A minibinder for a putative ArsR family regulator

The target is a putative ArsR family transcriptional regulator from Ignavibacteria, and the sequence used here may be a single domain of it.

Target sequence: MDKLIEKFKALSDETRLRILNLFLKSGKNLCVCELMDALQLPQYAISKALTILKSADFFTTEKEGTWVYYKLKKESQENKNILSFIKNNLSSTILDQDEERLNKRLMLREKDKCVVGIIPEEDLLKLIKEKIED

Starting binder, 65 residues: GLAEAENELEELKEEFVIAIDDNEEYIELYEEYWERAQKAFFEEDEEEIEEIIAEIEADMEELEQ

Predicted starting complex, target first:
């Protein structure tokens, strides 16, 4: 009972639901910098949200070189049921905007790996534009 | 070694986020540490990583007071 209560408490937040939506819709392991750009939030806000979700057993991490990837834990039936409910019931304009920004940010990956960290928005948009025109 | 220092810093940053608990002064420090850490990881600067660890540990101890 206590573990389930912690999961629902962790889910009672707009930012945390926006993060979960991106993992559910992209199906990818994601880095903090990618989430920052998608949600347009600073690293403290993203890191805090991820820490809370990880403590509730929704995420694990994998370090690959200098990059830490967050991975959604889908193996338990409890998580499957909760995540399926969220995936099927979340819809809003802000979530669509988050998804659009993430999709553009992911174009900067090389062989599906993070290679671009935190950079100014105008430099980010310039790199994305260059990838589209290639 | 370098890999151990990097892993220690990543774990420590998670603890620091909890300890900060929305204190604005320390949020600014967190953002600065994040930038320094990224540069240190890219440059493989173990001494800088160890310095950041020590500074965060001191800040966390101050927050307990």
């Amino acid at each position: 009972m206590d573990k389930l209560i912690e999961k629902f408490k962790a889910l009672s937040d707009e930012t945390r639901l926006r993060i979960l939506n991106l993992f559910l819709k992209s199906g990818k392991n994601l880095c903090v910098c990618e989430l920052m750009d998608a949600l347009q939030l600073p690293q403290y806000a993203i890191s805090k949200a991820l820490t809370i979700l990880k403590s509730a057993d929704f995420f694990t991490t994998e370090k690959e070189g200098t990059w830490v990837y967050y991975k959604l834990k889908k193996e338990s039936q409890e998580n499957k049921n909760i995540l399926s409910f969220i995936k099927n019931n979340l819809s809003s304009t802000i979530l669509d905007q988050d998804e659009e920004r993430l999709n553009k940010r992911l174009m900067l990956r090389e062989k599906d790996k993070c290679v671009v960290g935190i950079i100014p928005e105008e430099d980010l948009l310039k790199l994305i534009k260059e990838k589209i025109e290639d | 070694g370098l890999a151990e220092a990097e892993n220690e810093l990543e774990e420590l940053k998670e603890e620091f986020v909890i300890a900060i608990d929305d204190n604005e002064e320390y949020i600014e420090l967190y953002e600065e540490y994040w930038e320094r850490a990224q540069k240190a990881f890219f440059e493989e600067d173990e001494e800088e990583i160890e310095e950041i660890i020590a500074e965060i540990e001191a800040d966390m101890e101050e927050l307990e007071q």

The site centers on a target helix that presents Q43, Y44, S47, K48, T51 and K54. The binder starts with two helices against it. V17 and I20 of helix 1, D22 of the connecting loop, and I27, Y30 and E31 of helix 2 surround target Y44. Farther out, the binder reaches target V32, K63, T66, V68 and I118.

All structures and binding effects here are computed predictions, and none is measured. Edits are always in the binder, and each mutant is compared with the parent, the best design up to that point.

After I27D+Y30H+E35L, the binder is predicted to bind more loosely. In the parent, I27 rests on target Y44, Y30 lies across target Q43, Y44 and S47 with a hydrogen bond to S47, and E35 only grazes target Q43. The mutant cannot be placed reliably, so its contacts are unknown. A charge at 27 and a smaller ring at 30 probably make a poorer cover for the target's tyrosine.

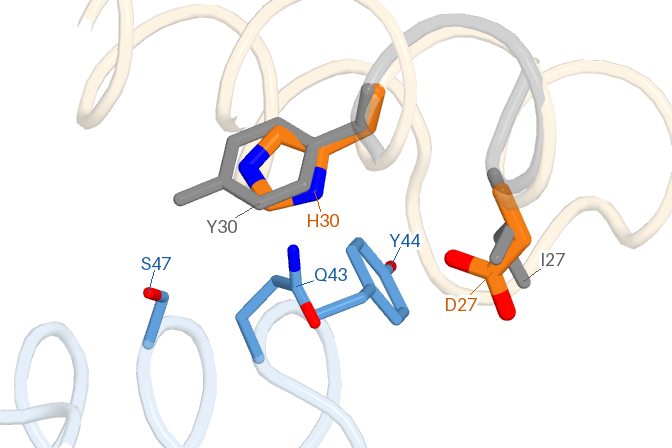
Y30H and I27D, laid onto the parent's pose near target Q43, Y44 and S47, with old side chains gray, new ones orange and target residues blue. Here and below, any dashes link polar atoms that lie close in one sampled model; some don't hold up in repeat predictions, and the text doesn't count them.

Next is E14D+E31T+F42H, which is predicted to help binding. The shorter D14 keeps the salt bridge to target K54 and now also touches and hydrogen bonds to target T51. H42 meets target T66, where F42 had no steady partner. These gains apparently outweigh the hydrogen bonds lost from position 31 to target Q43 and the Y44 backbone, and from Y30 to target S47. This mutant becomes the parent.

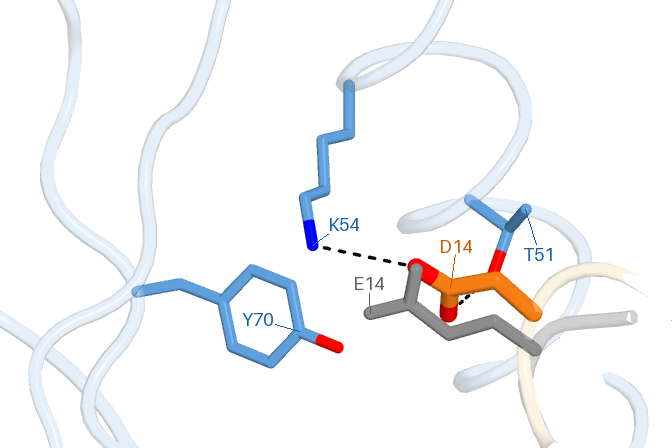
E14D beside target T51, K54 and Y70.

I20A+W34F is expected to make the binder less potent than the parent. A20 still touches target Y44, and F34 keeps the tryptophan's contacts with target V32, Q43 and I118. Binder I18 even gains target I52, and Y30 recovers its bond to target S47. The contacts do not explain the decline, and the parent stays.

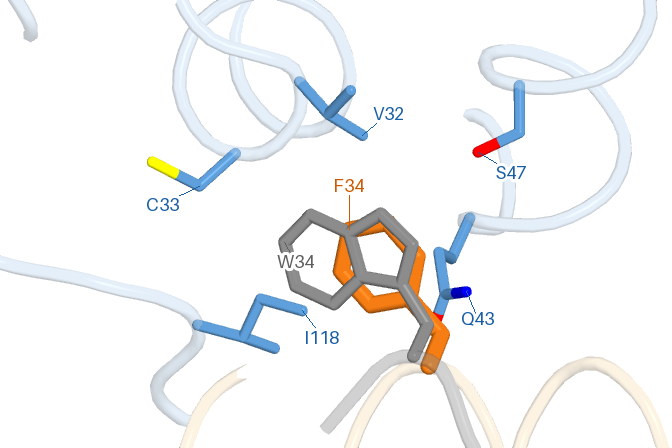
W34F among target V32, Q43, S47 and I118.

With E6R+T31N+F41S in place, predicted binding falls. In helix 1, R6 reverses the charge that paired with target K63. In helix 2, the small S41 gives up the ring's packing on target K63 and T66. Binder D14 and V17 also lose target T51. New hydrogen bonds, including one from N31 to the backbone of target Y44, seem too little to compensate.

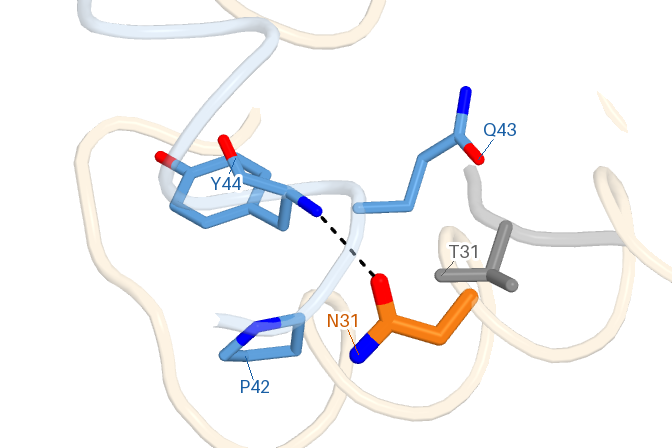
T31N next to target P42, Q43 and Y44.

After D14A+Y30M+T31S, the binder is expected to bind much more loosely, and no dependable pose emerges. Alanine cannot make D14's polar links to target T51 and K54, and methionine lacks the flat ring that Y30 lays over target Q43, Y44 and S47. T31 has little contact to lose. Weakening both helices at once is a plausible cause.

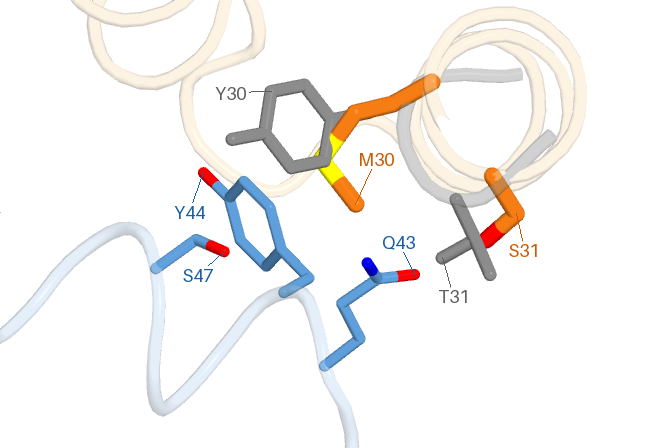
Y30M and T31S with target Q43, Y44 and S47.

Consider E10L+D14A+I27V, which is expected to hurt binding. L10 touches target V68 as the glutamate did, and V27 stays on target Y44. A14, however, loses both the hydrogen bond to target T51 and the salt bridge to K54, and binder D22 drops a hydrogen bond to target Y44. The missing polar contacts are the likeliest explanation.

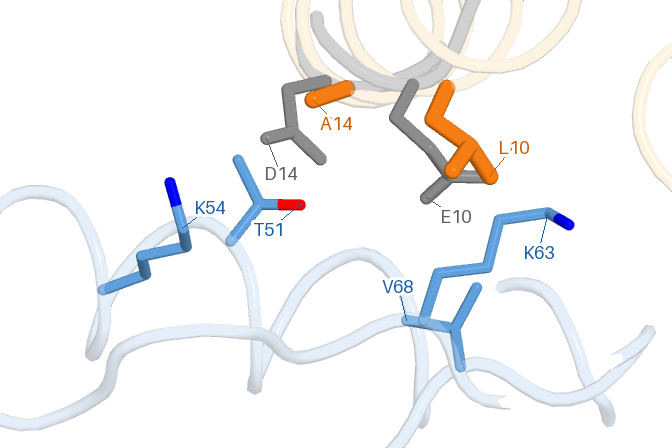
D14A and E10L near target T51, K54, K63 and V68.

I20A+I27A is predicted to leave the binder far less potent. The parent's two isoleucines flank the loop, one from each helix, and both press on target Y44. With only methyl groups there, the model finds no convincing complex, which suggests that this tyrosine needs nonpolar bulk around it.

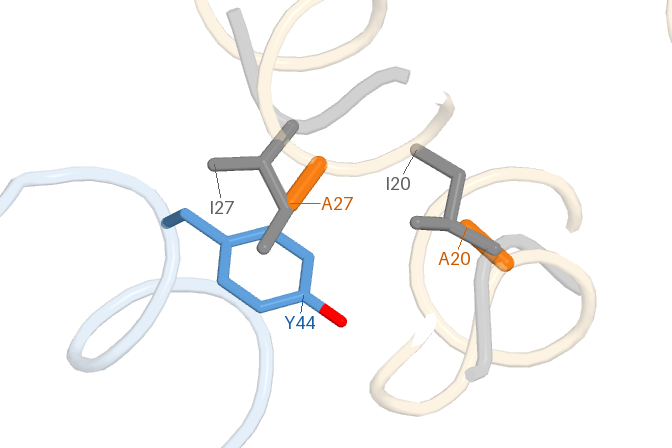
I27A and I20A around target Y44.

With I20M+I27F+Y30P in place, predicted binding falls sharply and the pose is unresolved. All three positions contact target Y44 in the parent. Methionine and phenylalanine keep the patch nonpolar but alter its shape, while proline removes the Y30 ring and tends to break a helix. Either poor fit or a distorted helix 2 could be responsible.

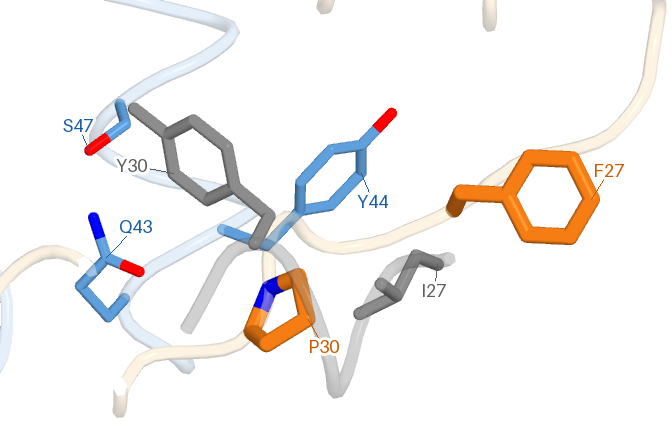
Y30P and I27F, laid onto the parent's pose by target Q43, Y44 and S47.

After I18F+D22L, the binder is predicted to bind much more loosely, with no trustworthy pose. In the parent's loop, D22 hydrogen bonds to target Y44 through both backbone and side chain, and forms a salt bridge with target K48. A leucine side chain offers neither polar interaction. The ring at 18 may also be too bulky where isoleucine sits on target T51.

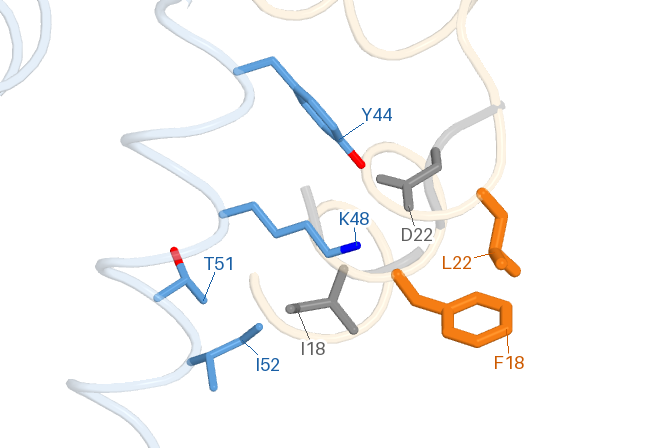
D22L and I18F, laid onto the parent's pose by target Y44, K48, T51 and I52.

Now take I27V+Y30L+F41Y, which is predicted to hurt binding badly. V27 and Y41 keep their partners, but L30 reaches only target Y44, whereas the tyrosine also spans Q43 and S47. Binder V17 slips off target Y44 and T51, and W34 off target I118, although T31 gains a hydrogen bond to target Q43. A broad ring at 30 may help seat both helices.

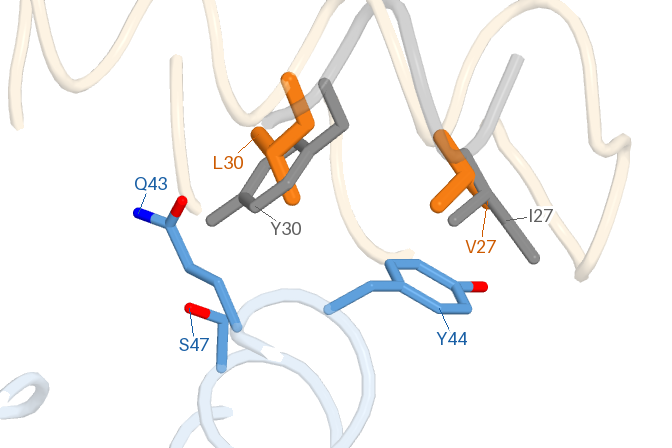
Y30L and I27V against target Q43, Y44 and S47.

Y30F+H42Y is expected to render the binder less potent. F30 covers the same three target residues as the tyrosine, while Y42 keeps only a faint touch on target T66. Binder V17 loses target T51, and W34 loses target V32 and I118. The parent's Y30 has no hydrogen bond to target S47, so a broken bond there is not the cause, and the two edits cannot be told apart.

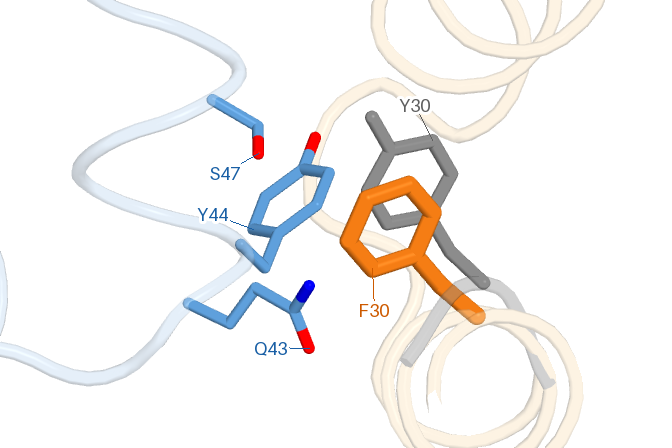
Y30F over target Q43, Y44 and S47.

With I18L+W34F+E35Y in place, predicted binding rises. L18 stays on target T51. F34 holds target V32 and Q43 but lets go of I118, which Y35 now covers with its ring, a better match for isoleucine than the former glutamate. Binder Y30 regains its hydrogen bond to target S47, and Q38 meets target T66. W34F also appeared in the less favored I20A+W34F, so its own contribution is unclear. All three edits carry forward in the new parent.

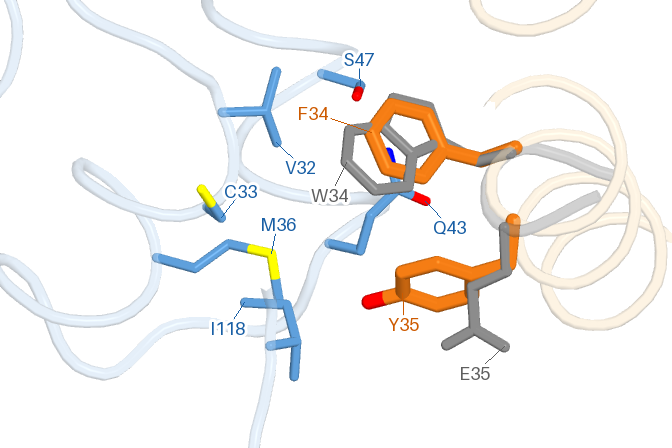
W34F and E35Y near target V32, M36, Q43 and I118.

After D21Y+T31K, the binder is predicted to bind more tightly. D21 in the loop hardly reaches the target, but Y21 lies against target K9 and I52, hydrogen bonds to the backbone of target A10, and uses its own backbone to bond with target K48. In helix 2, the long K31 rests on target Y44, which threonine only brushed.

The pose shifts too. Binder V17 gains target I52 and L18 gains target S55, while E6 leaves target K63 and D14 loses its salt bridge to target K54. Binder D22 now pairs with target R16 and K48, though it sits close to the like-charged target D13. The new anchor at 21 plausibly pays for these costs, but neither edit is tested alone. This mutant becomes the parent.

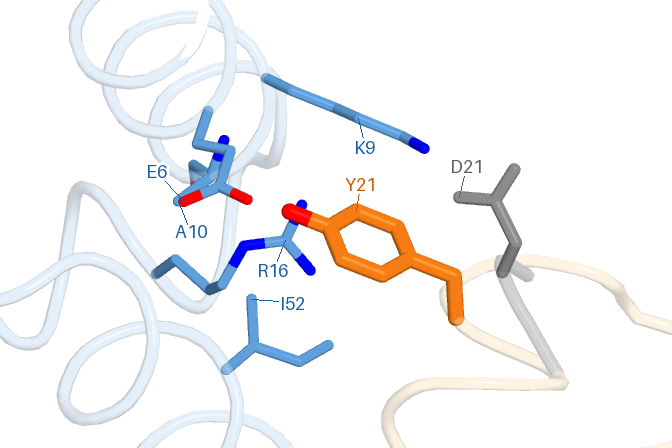
D21Y with target K9, A10, R16 and I52, the old binder laid onto the new pose.

Turn to D22E+K31M+F34K, which is expected to hurt binding severely and gives no reliable pose. Glutamate keeps the charge at 22, but its extra length may fit poorly among target R16, K48 and D13. M31 replaces the lysine on target Y44. K34 puts a flexible, charged chain where the parent's ring covers target Q43, Y44 and S47. Any of these could contribute.

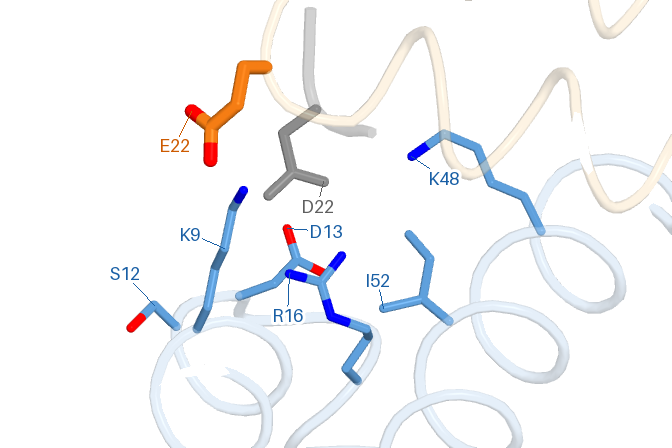
D22E, laid onto the parent's pose near target D13, R16 and K48.

I20A+Y30H+K31T is predicted to make the binder far less potent. A20 has no steady partner, and H30 and T31 trade packing on target Y44 for hydrogen bonds to target Q43. The binder moves, recovering the older contacts of E6 with target K63 and D14 with target K54. Meanwhile V17, L18 and Y21 lose target I52, S55 and K9, respectively, which seems a poor exchange.

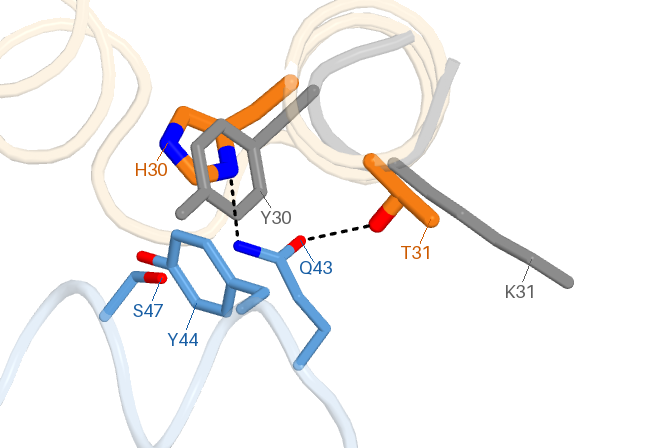
Y30H and K31T near target Q43, Y44 and S47, the old binder laid onto the new pose.

With E10I+Y30H in place, predicted binding falls steeply. I10 picks up target V68, where the parent's glutamate has no partner. H30 again bonds to target Q43 instead of lying on Y44 and K48. The pose shifts, with the same losses at binder V17, L18 and Y21. Since Y30H is the edit shared with the previous mutant, the tyrosine probably helps hold the parent's pose.

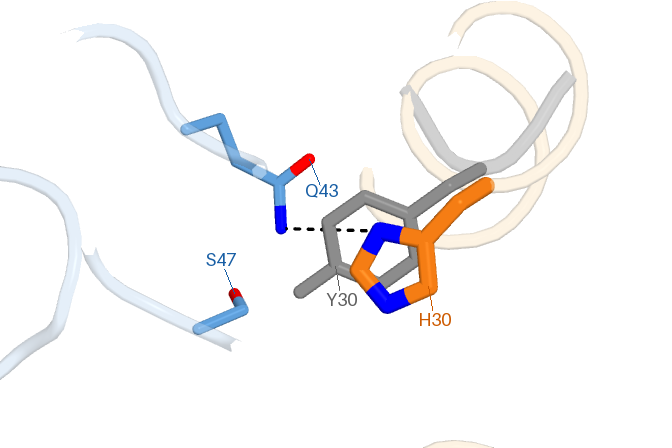
Y30H beside target Q43 and S47, the old binder laid onto the new pose.

After I20A+Y21D+I27A, the binder is expected to bind much more loosely and cannot be positioned with confidence. Y21D removes the ring from target K9 and I52, along with its bond to the A10 backbone. The two isoleucines make only slight target contact in this parent, but they may support the binder's own turn, and the same alanine pair fared badly before.

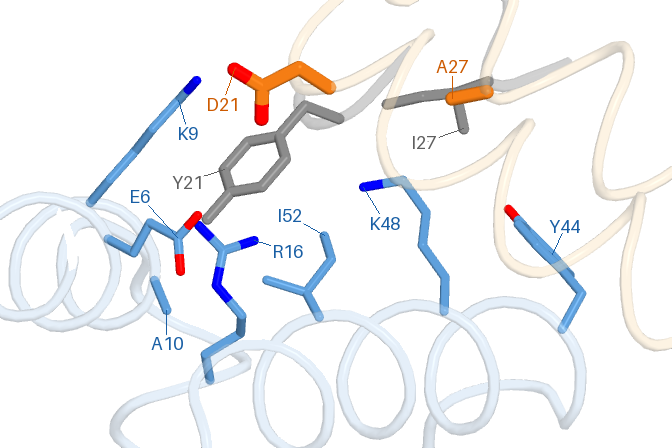
Y21D and I27A, laid onto the parent's pose near target K9, A10, Y44 and I52.

Then comes D22V+I27G+Q38M, which is predicted to hurt binding greatly and yields no settled pose. V22 removes the repulsion from target D13, but also the salt bridges to R16 and K48. M38 gives up the glutamine's hydrogen bond to target Q43, and glycine at 27 may loosen helix 2.

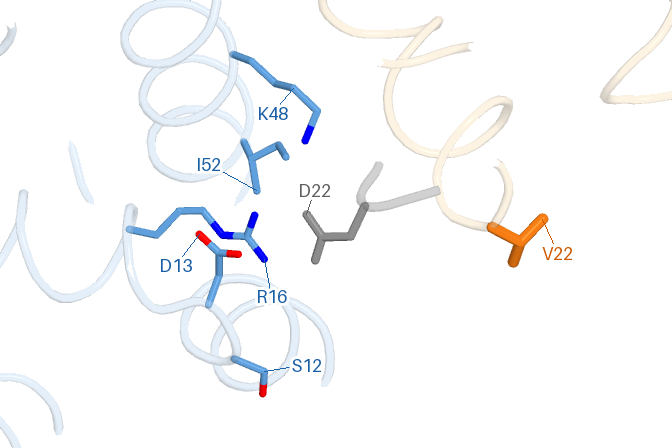
D22V, laid onto the parent's pose by target D13, R16 and K48.

The best design overall is the parent produced by D21Y+T31K. Relative to the start it carries E14D+I18L+D21Y+E31K+W34F+E35Y+F42H, and it is predicted to bind far better, through a confidently modelled interface.

Final sequence: GLAEAENELEELKDEFVLAIYDNEEYIELYKEYFYRAQKAFHEEDEEEIEEIIAEIEADMEELEQ

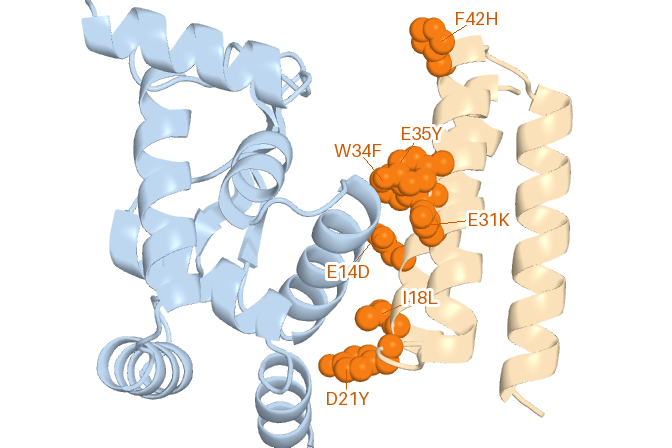
The final complex, with the target pale blue, the binder pale orange and side chains that differ from the start as orange spheres.

The predictions favor a binder that covers target Y44 with large side chains from helix 2: Y30, K31, F34 and Y35, with Q38 hydrogen bonding to neighboring target Q43. On helix 1, they favor a short acid at 14 for target T51, and aliphatic residues at 17 and 18 for the surface formed by target K48, T51, I52 and S55. In the loop, they favor tyrosine at 21, reaching target K9, A10 and I52, and aspartate at 22 for target R16 and K48.

They argue against replacing Y30 or D22, cutting D14 back to alanine, and shrinking I20 or I27, even where those isoleucines scarcely meet the target. Trading packing on target Y44 for hydrogen bonds to Q43 also looks unfavorable. Every mutant combines edits, so these preferences are inferred from recurring patterns and are not single-residue effects.